Student: This site mixes exposed hydrophobic side chains with loops rich in serine and threonine, and a nearby helix carries an arginine. How does an antibody cover the greasy parts while satisfying the polar ones?

The target is a Streptomyces protein annotated as "mobile element transfer", possibly a single domain of it: MSHKVTVNAYHPDSTVCPPEHKYTTSNRPLTDGCPGRTVFFAICACGSWSSTASATKGYAAEMGRRHRAASR

The starting antibody Fv is: VH: EVQLLESGGGLVRPGGSLRLSCAASEFISILYDLVWVRQAPGKGLEWVSAIRLIIDNTYYADSVKSRFTISRDNSKNTLYLQMNSLRAEDTAVYYCARQLNGEGLILELWGRGTLVTVSS VL: QSVLTQPPSVSAAPGQKVAVSCSGSSSNIGSNYVSWYQQLPGTAPKLLIYDNNKRPSGIPDRFSGSKSGTSATLGITGLQTGDEADYYCGTLDDDYTNGVFGGGTRLTVL

The predicted pose of the binder on its target:
């Protein structure tokens, strides 16, 4: 069973923030028209697991790593 | 400001069924989890069930698994808890809550609860 | 019983301070962030602390939280009679799917 985990950033309107959008180190958007990143989710390709919403990419990634480790 | 209001509680005999509703005053984004928490009279809080909207998946405490079903309607303003095969130990005030974005279990928004009494 | 263990009761005089403990394991508190809830008599719970030590808007700074290893602590200073309530710790399991609560602590302000 595949447990590949992808971490995506989400805009306030629930759309996935494209990976090409740019941000300051304090998470202020630099790309024209980007409404900013409100949360991150780690989502497993297995279809039955995601992290809770996270304020940071690092914590979402950590939750994903723990899920993958537990699923091996 | 979003408000949650539970309804559908009442008196039911063992083996019976009830459906609880939780009406949200505004649309709730798929970026949130929605949660049911219950509290038996004189007892502590018990996490019952959640729906993780981002992947449309549901989770249950072992004590209610296979008997309870959490769902949300197409308007996304109402959360449900279908409770089947009710037992005396399911007697409780049932709260709906919204999981705040952040780390861990963060139930910032709560309804005022609805009482379910399961009694012969 | 509760997966997370709290003392059943604590008490102190007005103006004093108190700590409420919450003991768990590596599969909950040891792996996850802790939140605290205040439940005044006859009311729904209210979020008091999240992310181990952060306060939501409107919560005065005399409420504090900390976590060490598999245990968490809620601190309350400058106790007021309005602080009499039940206090619950909460967190997620190590798969981040199911929530768990402590059994609750009744605070009495004498």
């Amino acid at each position: 069973m595949s447990h590949k985990v992808t971490v995506n950033a989400y805009h306030p309107d629930s759309t996935v923030c494209p990976p090409e959008h740019k941000y300051t180190t304090s998470n202020r958007p630099l790309t024209d028209g980007c409404p900013g990143r409100t949360v991150f989710f780690a989502i497993c390709a297995c279809g039955s697991w995601s992290s809770t919403a996270s304020a940071t990419k690092g914590y979402a990634a950590e939750m994903g790593r723990r899920h993958r480790a537990a699923s091996r | 400001e979003v408000q949650l209001l539970e309804s559908g509680g009442g008196l039911v005999r063992p083996g019976g069924s009830l459906r609880l509703s939780c009406a949200a005053s505004e649309f709730i984004s798929i970026l949130y989890d929605l949660v049911w928490v219950r509290q038996a009279p004189g007892k502590g809080l018990e996490w019952v069930s959640a729906i993780r909207l981002i992947i449309d998946n549901t989770y249950y405490a072992d004590s209610v698994k296979s008997r309870f079903t959490i769902s949300r309607d197409n308007s996304k303003n109402t959360l449900y808890l279908q409770m089947n095969s009710l037992r005396a130990e399911d007697t409780a005030v049932y709260y709906c809550a919204r999981q705040l974005n952040g780390e861990g279990l963060i139930l910032e928004l709560w309804g005022r609860g609805t009482l379910v009494t399961v009694s012969s | 019983q509760s997966v997370l263990t709290q003392p059943p009761s604590v008490s102190a005089a007005p103006g004093q301070k108190v700590a409420v403990s919450c003991s768990g394991s590596s599969s909950n508190i040891g792996s996850n962030y802790v939140s605290w809830y205040q439940q005044l008599p006859g009311t729904a719970p209210k979020l008091l602390i999240y992310d181990n030590n952060k306060r939501p808007s409107g919560i005065p700074d005399r409420f504090s939280g900390s976590k060490s290893g598999t245990s968490a602590t809620l601190g309350i200073t400058g106790l007021q009679t309005g602080d009499e309530a039940d206090y619950y710790c909460g967190t997620l399991d190590d798969d981040y799917t199911n929530g768990v609560f402590g059994g609750g602590t009744r605070l009495t302000v004498l």

Tutor: Every structure and outcome here comes from computational prediction, and none is measured. Antibody residues carry HC for heavy chain or LC for light chain, numbered sequentially along each; all other residues are the target's.

Student: LC Ser31 hydrogen-bonds to Arg66 through its backbone, and LC Leu92 grazes Thr52. What do LC S31D and LC L92G do?

Tutor: The pair is predicted to be harmful, so the starting design remains the current lead. The aspartate hardly reaches Arg66 and the glycine has no stable contact. A nearby opposite charge apparently does not guarantee a salt bridge.

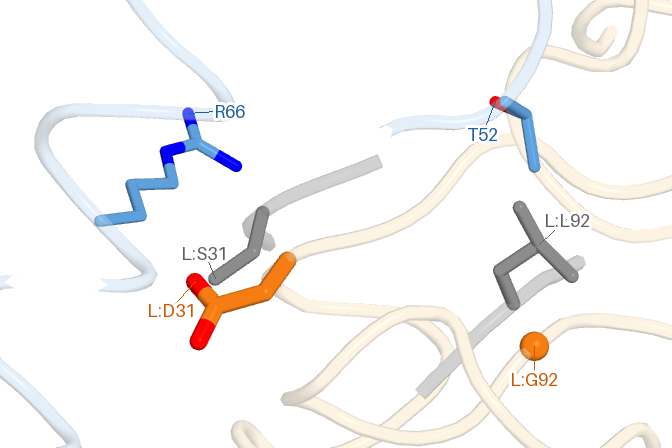
LC S31D and LC L92G near Thr52 and Arg66, with old side chains gray, new ones orange and target residues blue. The close-ups each come from a single predicted structure, whose polar contacts are dashed; the discussion ignores those that don't recur across predictions.

Student: HC Leu31 lies against Tyr10, Ser14, Val39 and Phe41. What about HC L31Q with LC S31Q, at the Arg66 contact?

Tutor: This mutant is predicted to be harmful. LC Gln31 keeps the backbone bond, but HC Gln31 packs only against Val39. A polar amide probably covers this largely hydrophobic patch poorly.

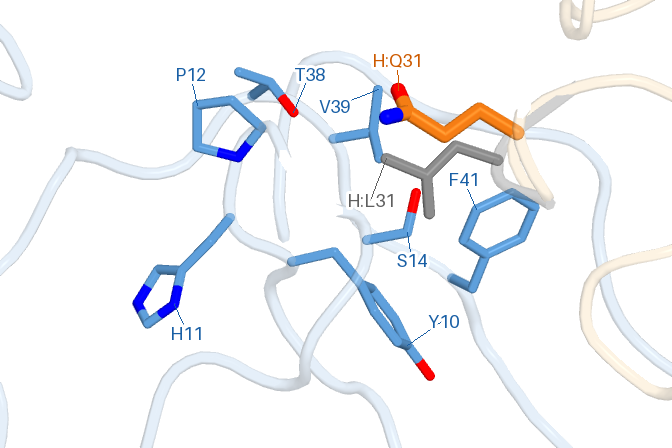
HC L31Q beside Tyr10, Ser14, Val39 and Phe41.

Student: LC Tyr33 rests on the target's Tyr59, and the backbone of LC Asp95 bonds to Trp49. How do LC Y33F and LC D95S fare?

Tutor: They are predicted to be helpful, and both enter the current lead. The two contacts persist unchanged, so they do not explain the gain. Shedding a hydroxyl and a charge might make burial cheaper.

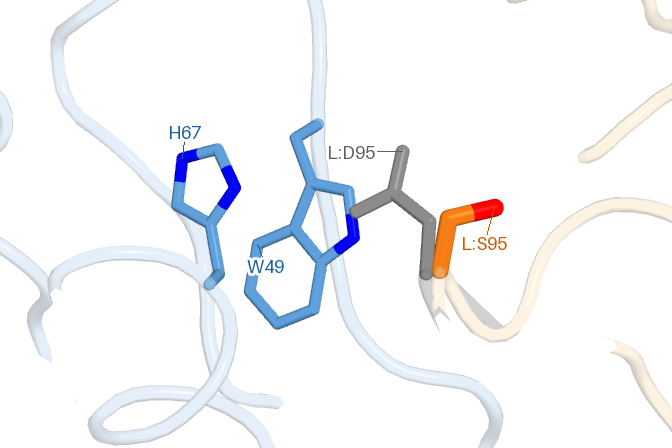
LC D95S near Trp49 and His67.

Student: HC Ile55 packs against Ile43, Trp49 and Ser50, while LC Tyr96 touches Met63 and hydrogen-bonds to Arg66. Suppose we take HC I55N and LC Y96I?

Tutor: The combination is predicted to be very harmful. No reliable binding pose emerges, so there are no new contacts to read. Asparagine may suit that hydrophobic surface badly, but either substitution could be responsible.

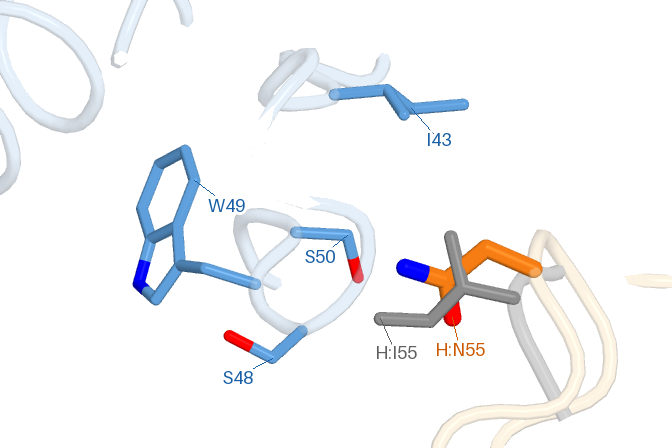
HC I55N beside Ile43, Trp49 and Ser50.

Student: HC Arg52 bonds to the Ser50 backbone, and HC Gly102 pairs backbone to backbone with Ala53. What happens with HC R52F and HC G102D?

Tutor: Together they are predicted to be strongly harmful. Phenylalanine lies along Ser50 to Thr52 but cannot donate arginine's hydrogen bond, and aspartate merely brushes Ala53 and Ala55. Losing both bonds to the target's backbone is the likely cost.

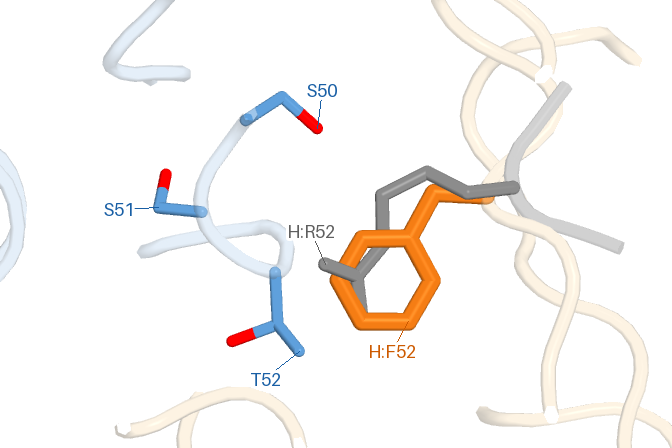
HC R52F beside Ser50, Ser51 and Thr52.

Student: LC Ser95 has the backbone bond to Trp49, which LC Thr97 only skims. What of LC S95Y with LC T97P?

Tutor: This is predicted to be very harmful, and the complex cannot be placed with confidence. A bulky ring and a backbone-restricting proline could distort the third LC loop.

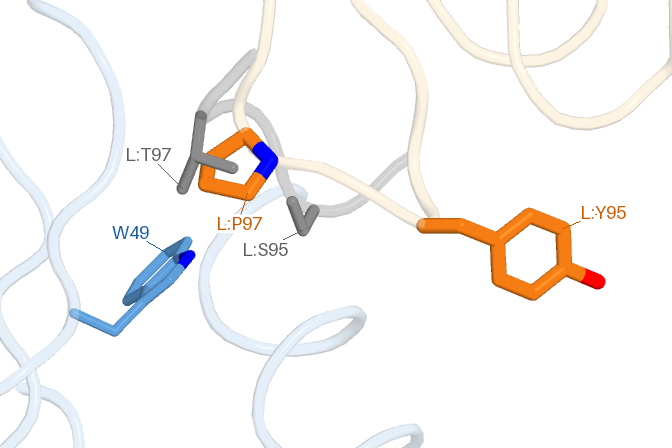
LC S95Y and LC T97P near Trp49, with the mutant laid onto the earlier pose.

Student: HC Ile30 contacts Ser14. What if HC I30V accompanies HC G102L, at the Ala53 backbone pairing?

Tutor: That is predicted to be harmful. Valine scarcely reaches Ser14, and leucine loses the pairing, as aspartate did. This loop may need glycine's small size or flexibility to approach closely.

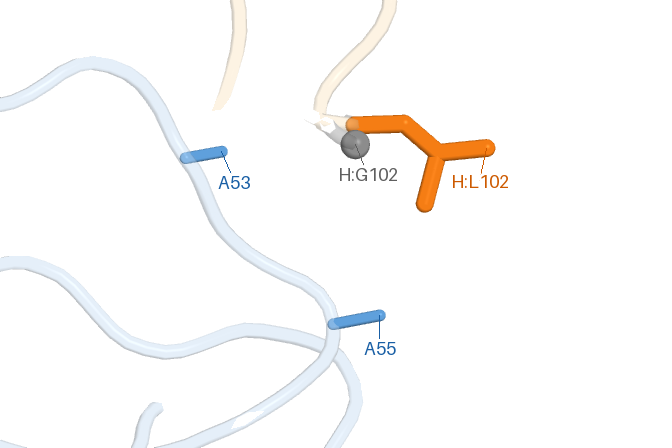
HC G102L near Ala53 and Ala55.

Student: HC Tyr59 just brushes Ser48, and LC Phe33 sits on the target's Tyr59. How about HC Y59T and LC F33S?

Tutor: Removing both rings is predicted to be harmful. Neither replacement holds a contact, and HC Glu103 loses its bonds to Ser54 and Ala55. The LC ring may help seat the neighboring HC loop.

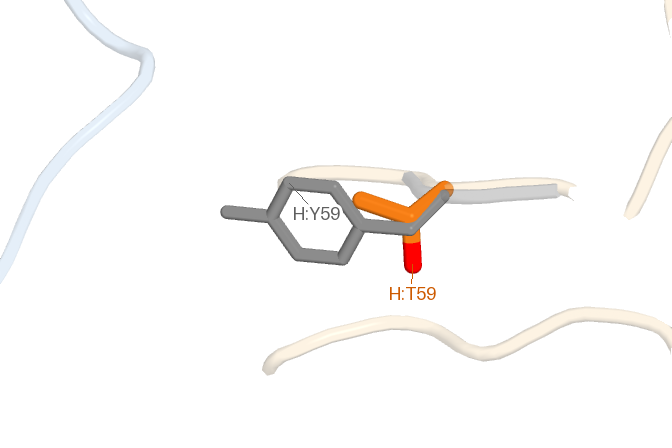
HC Y59T, with the old binder laid onto the new pose and no target residue near enough to draw.

Student: Back to HC Ile55, on Ile43 and Trp49, and LC Ser31, by Arg66. What do HC I55Y and LC S31R give?

Tutor: The mutant is predicted to be severely harmful. Tyrosine bonds to Tyr10 and packs against Phe41, but leaves Trp49, and the Ala53 backbone pairing disappears. The new arginine sits close to Arg66. Charge repulsion and a displaced fit plausibly outweigh the added contacts.

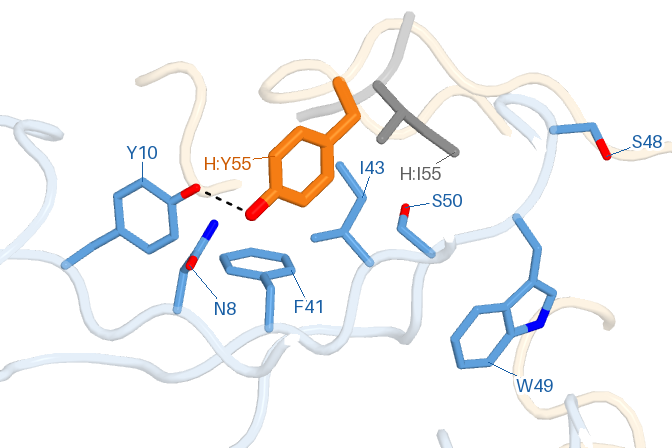
HC I55Y among Tyr10, Phe41, Ile43 and Trp49.

Student: HC Ile54 covers Tyr10 and Phe41, and LC Ser95 bonds to Trp49. What about HC I54A with LC S95T?

Tutor: These are predicted to be very harmful, leaving no trustworthy pose. Alanine is probably too short to cover the two rings, though threonine's branch could also disturb its loop.

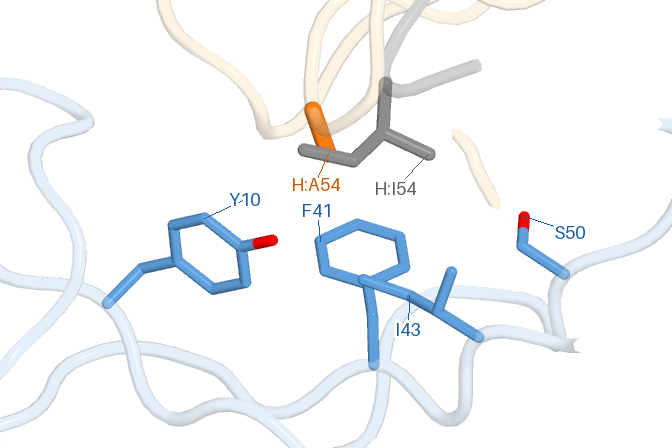
HC I54A near Tyr10 and Phe41.

Student: HC Glu103 bonds to Ser54 and Ala55 and packs against the target's Tyr59. What follows from HC E103G plus HC L31N, on the Tyr10 patch?

Tutor: The result is predicted to be highly harmful. Asparagine keeps only Val39, while glycine loses both bonds and barely meets the target's Tyr59. A hydrophobic anchor and a polar one seem to fail together.

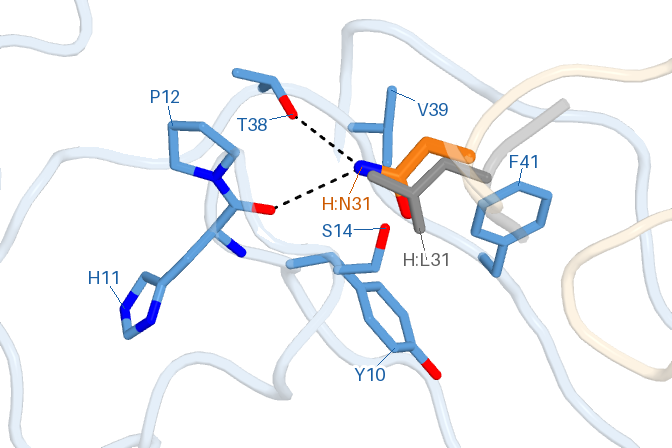
HC L31N beside Tyr10, Ser14, Val39 and Phe41.

Student: HC Ser29 grazes Ser14, beside the patch that HC Leu31 covers. How do HC S29Y and HC L31G turn out?

Tutor: They are predicted to be very harmful. Tyrosine reaches Pro12, Thr38 and Val39, but glycine leaves only a trace of contact with Phe41. The pose shifts and HC Arg52 releases Ser50, so the new ring apparently cannot stand in for the leucine.

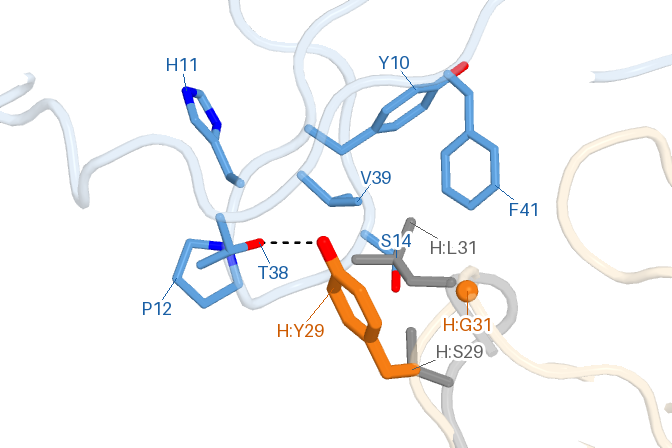
HC L31G and HC S29Y near Pro12, Thr38, Val39 and Phe41.

Student: LC Ser31 and LC Tyr96 both bond to Arg66. What about LC S31R with LC Y96F?

Tutor: This pairing is predicted to be harmful. Phenylalanine still packs against Met63 and Arg66 but lacks the bonding hydroxyl. Arginine keeps the backbone bond while again bringing positive charges together, which is probably unfavorable.

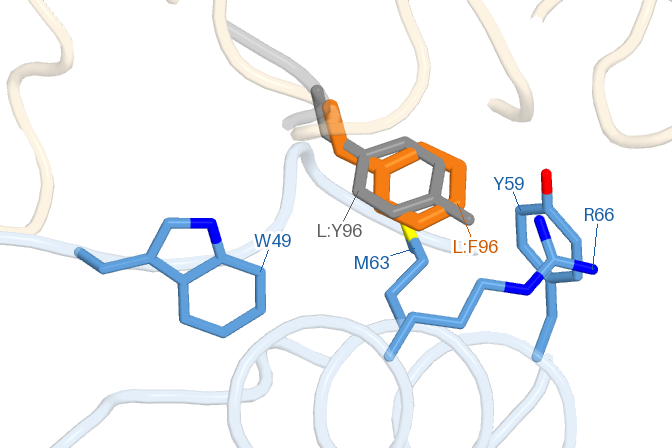
LC Y96F beside Met63 and Arg66.

Student: HC Asn57 bonds to the Ser48 backbone. What if HC N57T joins LC Y96D, replacing the ring on Met63 and Arg66?

Tutor: The two are predicted to be helpful and are carried into the current lead. Threonine packs against Ser48. Aspartate settles by Ser51 and Met63 and hydrogen-bonds to Thr52 and the target's Tyr59, while HC Glu103 trades its Ala55 bond for one to Thr56. This richer polar network may explain the gain, though neither substitution appears alone.

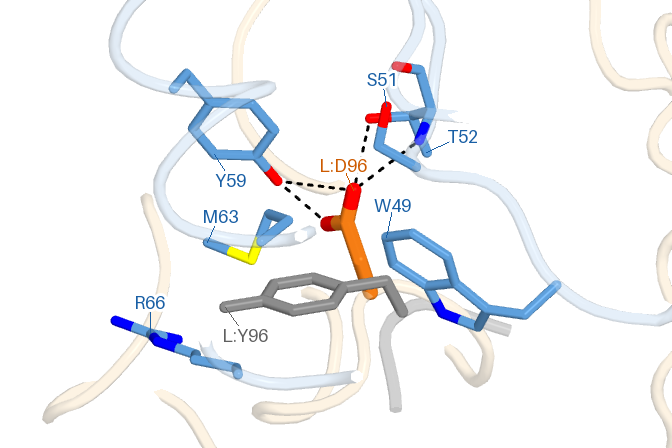
LC Y96D among Ser51, Thr52, Tyr59, Met63 and Arg66 of the target.

Student: HC Leu31 still covers the Tyr10 patch, and HC Asn101 touches Val39 and Ala53. What do HC L31F and HC N101G do?

Tutor: They are predicted to be harmful. Phenylalanine keeps leucine's partners, but glycine loses Val39, and HC Glu103 lets go of Thr56. A looser third HC loop is a plausible cause, so the ring itself may not be at fault.

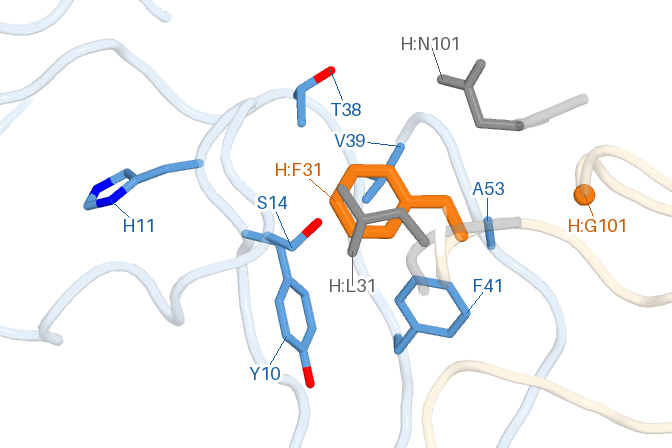
HC L31F and HC N101G near Tyr10, Val39, Phe41 and Ala53.

Student: LC Leu92 lightly touches Thr52, where LC Asp96 bonds. What about LC L92R and LC D96G?

Tutor: The exchange is predicted to be extremely harmful. Arginine adds no firm contact, and glycine gives up all of aspartate's. That suggests the carboxylate matters, although the added positive charge may hurt too.

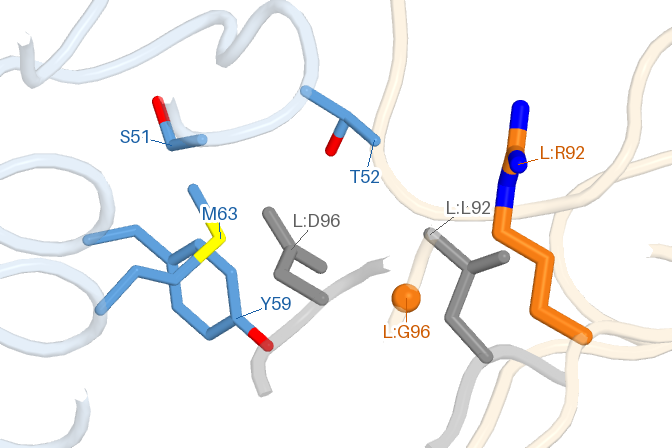
LC D96G and LC L92R near Ser51, Thr52, Tyr59 and Met63 of the target.

Student: Neither HC Leu105 nor HC Leu107 has a lasting target contact. How do HC L105V and HC L107D fare?

Tutor: This mutant is predicted to be helpful and becomes the current lead. Valine packs against Val39, Ala53, Ser54 and Ala55, and HC Glu103 gains a backbone pairing with Ala53. The loop probably reseats around the shorter side chain. Aspartate stays off the target, so any contribution from it is likely indirect.

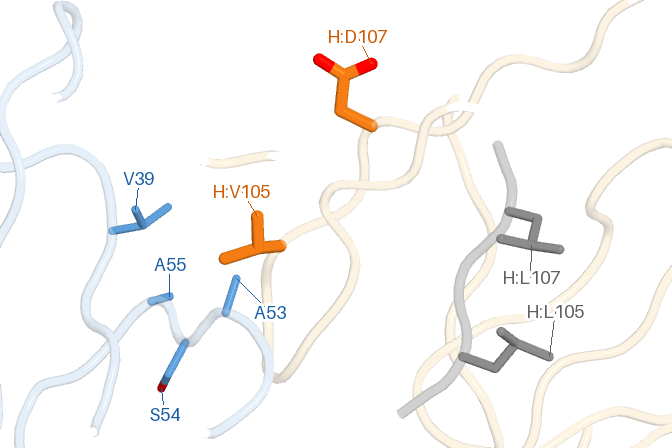
HC L105V and HC L107D with Val39, Ala53, Ser54 and Ala55, the old binder laid onto the new pose.

Student: Which design is best overall?

Tutor: That one, which is predicted to bind far better than the start. It carries HC N57T, L105V and L107D with LC Y33F, D95S and Y96D. In its confidently modelled interface, LC Asp96 now forms a salt bridge with Arg66.

Its sequence is: VH: EVQLLESGGGLVRPGGSLRLSCAASEFISILYDLVWVRQAPGKGLEWVSAIRLIIDTTYYADSVKSRFTISRDNSKNTLYLQMNSLRAEDTAVYYCARQLNGEGVIDELWGRGTLVTVSS VL: QSVLTQPPSVSAAPGQKVAVSCSGSSSNIGSNFVSWYQQLPGTAPKLLIYDNNKRPSGIPDRFSGSKSGTSATLGITGLQTGDEADYYCGTLDDSDTNGVFGGGTRLTVL

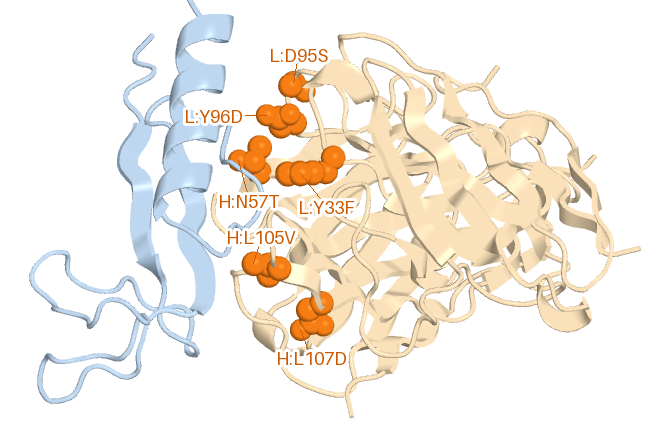
The whole final complex, with the target pale blue, the antibody pale orange and side chains that differ from the start as orange spheres.

Student: So what does this target want?

Tutor: The predictions favor hydrophobic side chains on the target's strands: HC Leu31 and HC Ile54 around Tyr10, HC Ile55 on Ile43 and neighboring Trp49, and compact HC Val105 between Val39 and Ala53. The polar stretch from Ser50 to Thr56 suits the hydrogen bonding of HC Arg52 and HC Glu103, with glycine at HC 102. Toward the helix, they favor a ring at LC 33, aspartate at LC 96, and serine at LC 31 and LC 95, whose backbones bond to Arg66 and Trp49.

They disfavor shrinking the hydrophobic anchors or making them polar, removing the Ser50 and Ser54 bonding partners, and placing positive charge beside Arg66. Because the substitutions come in pairs, each single-position preference remains an inference.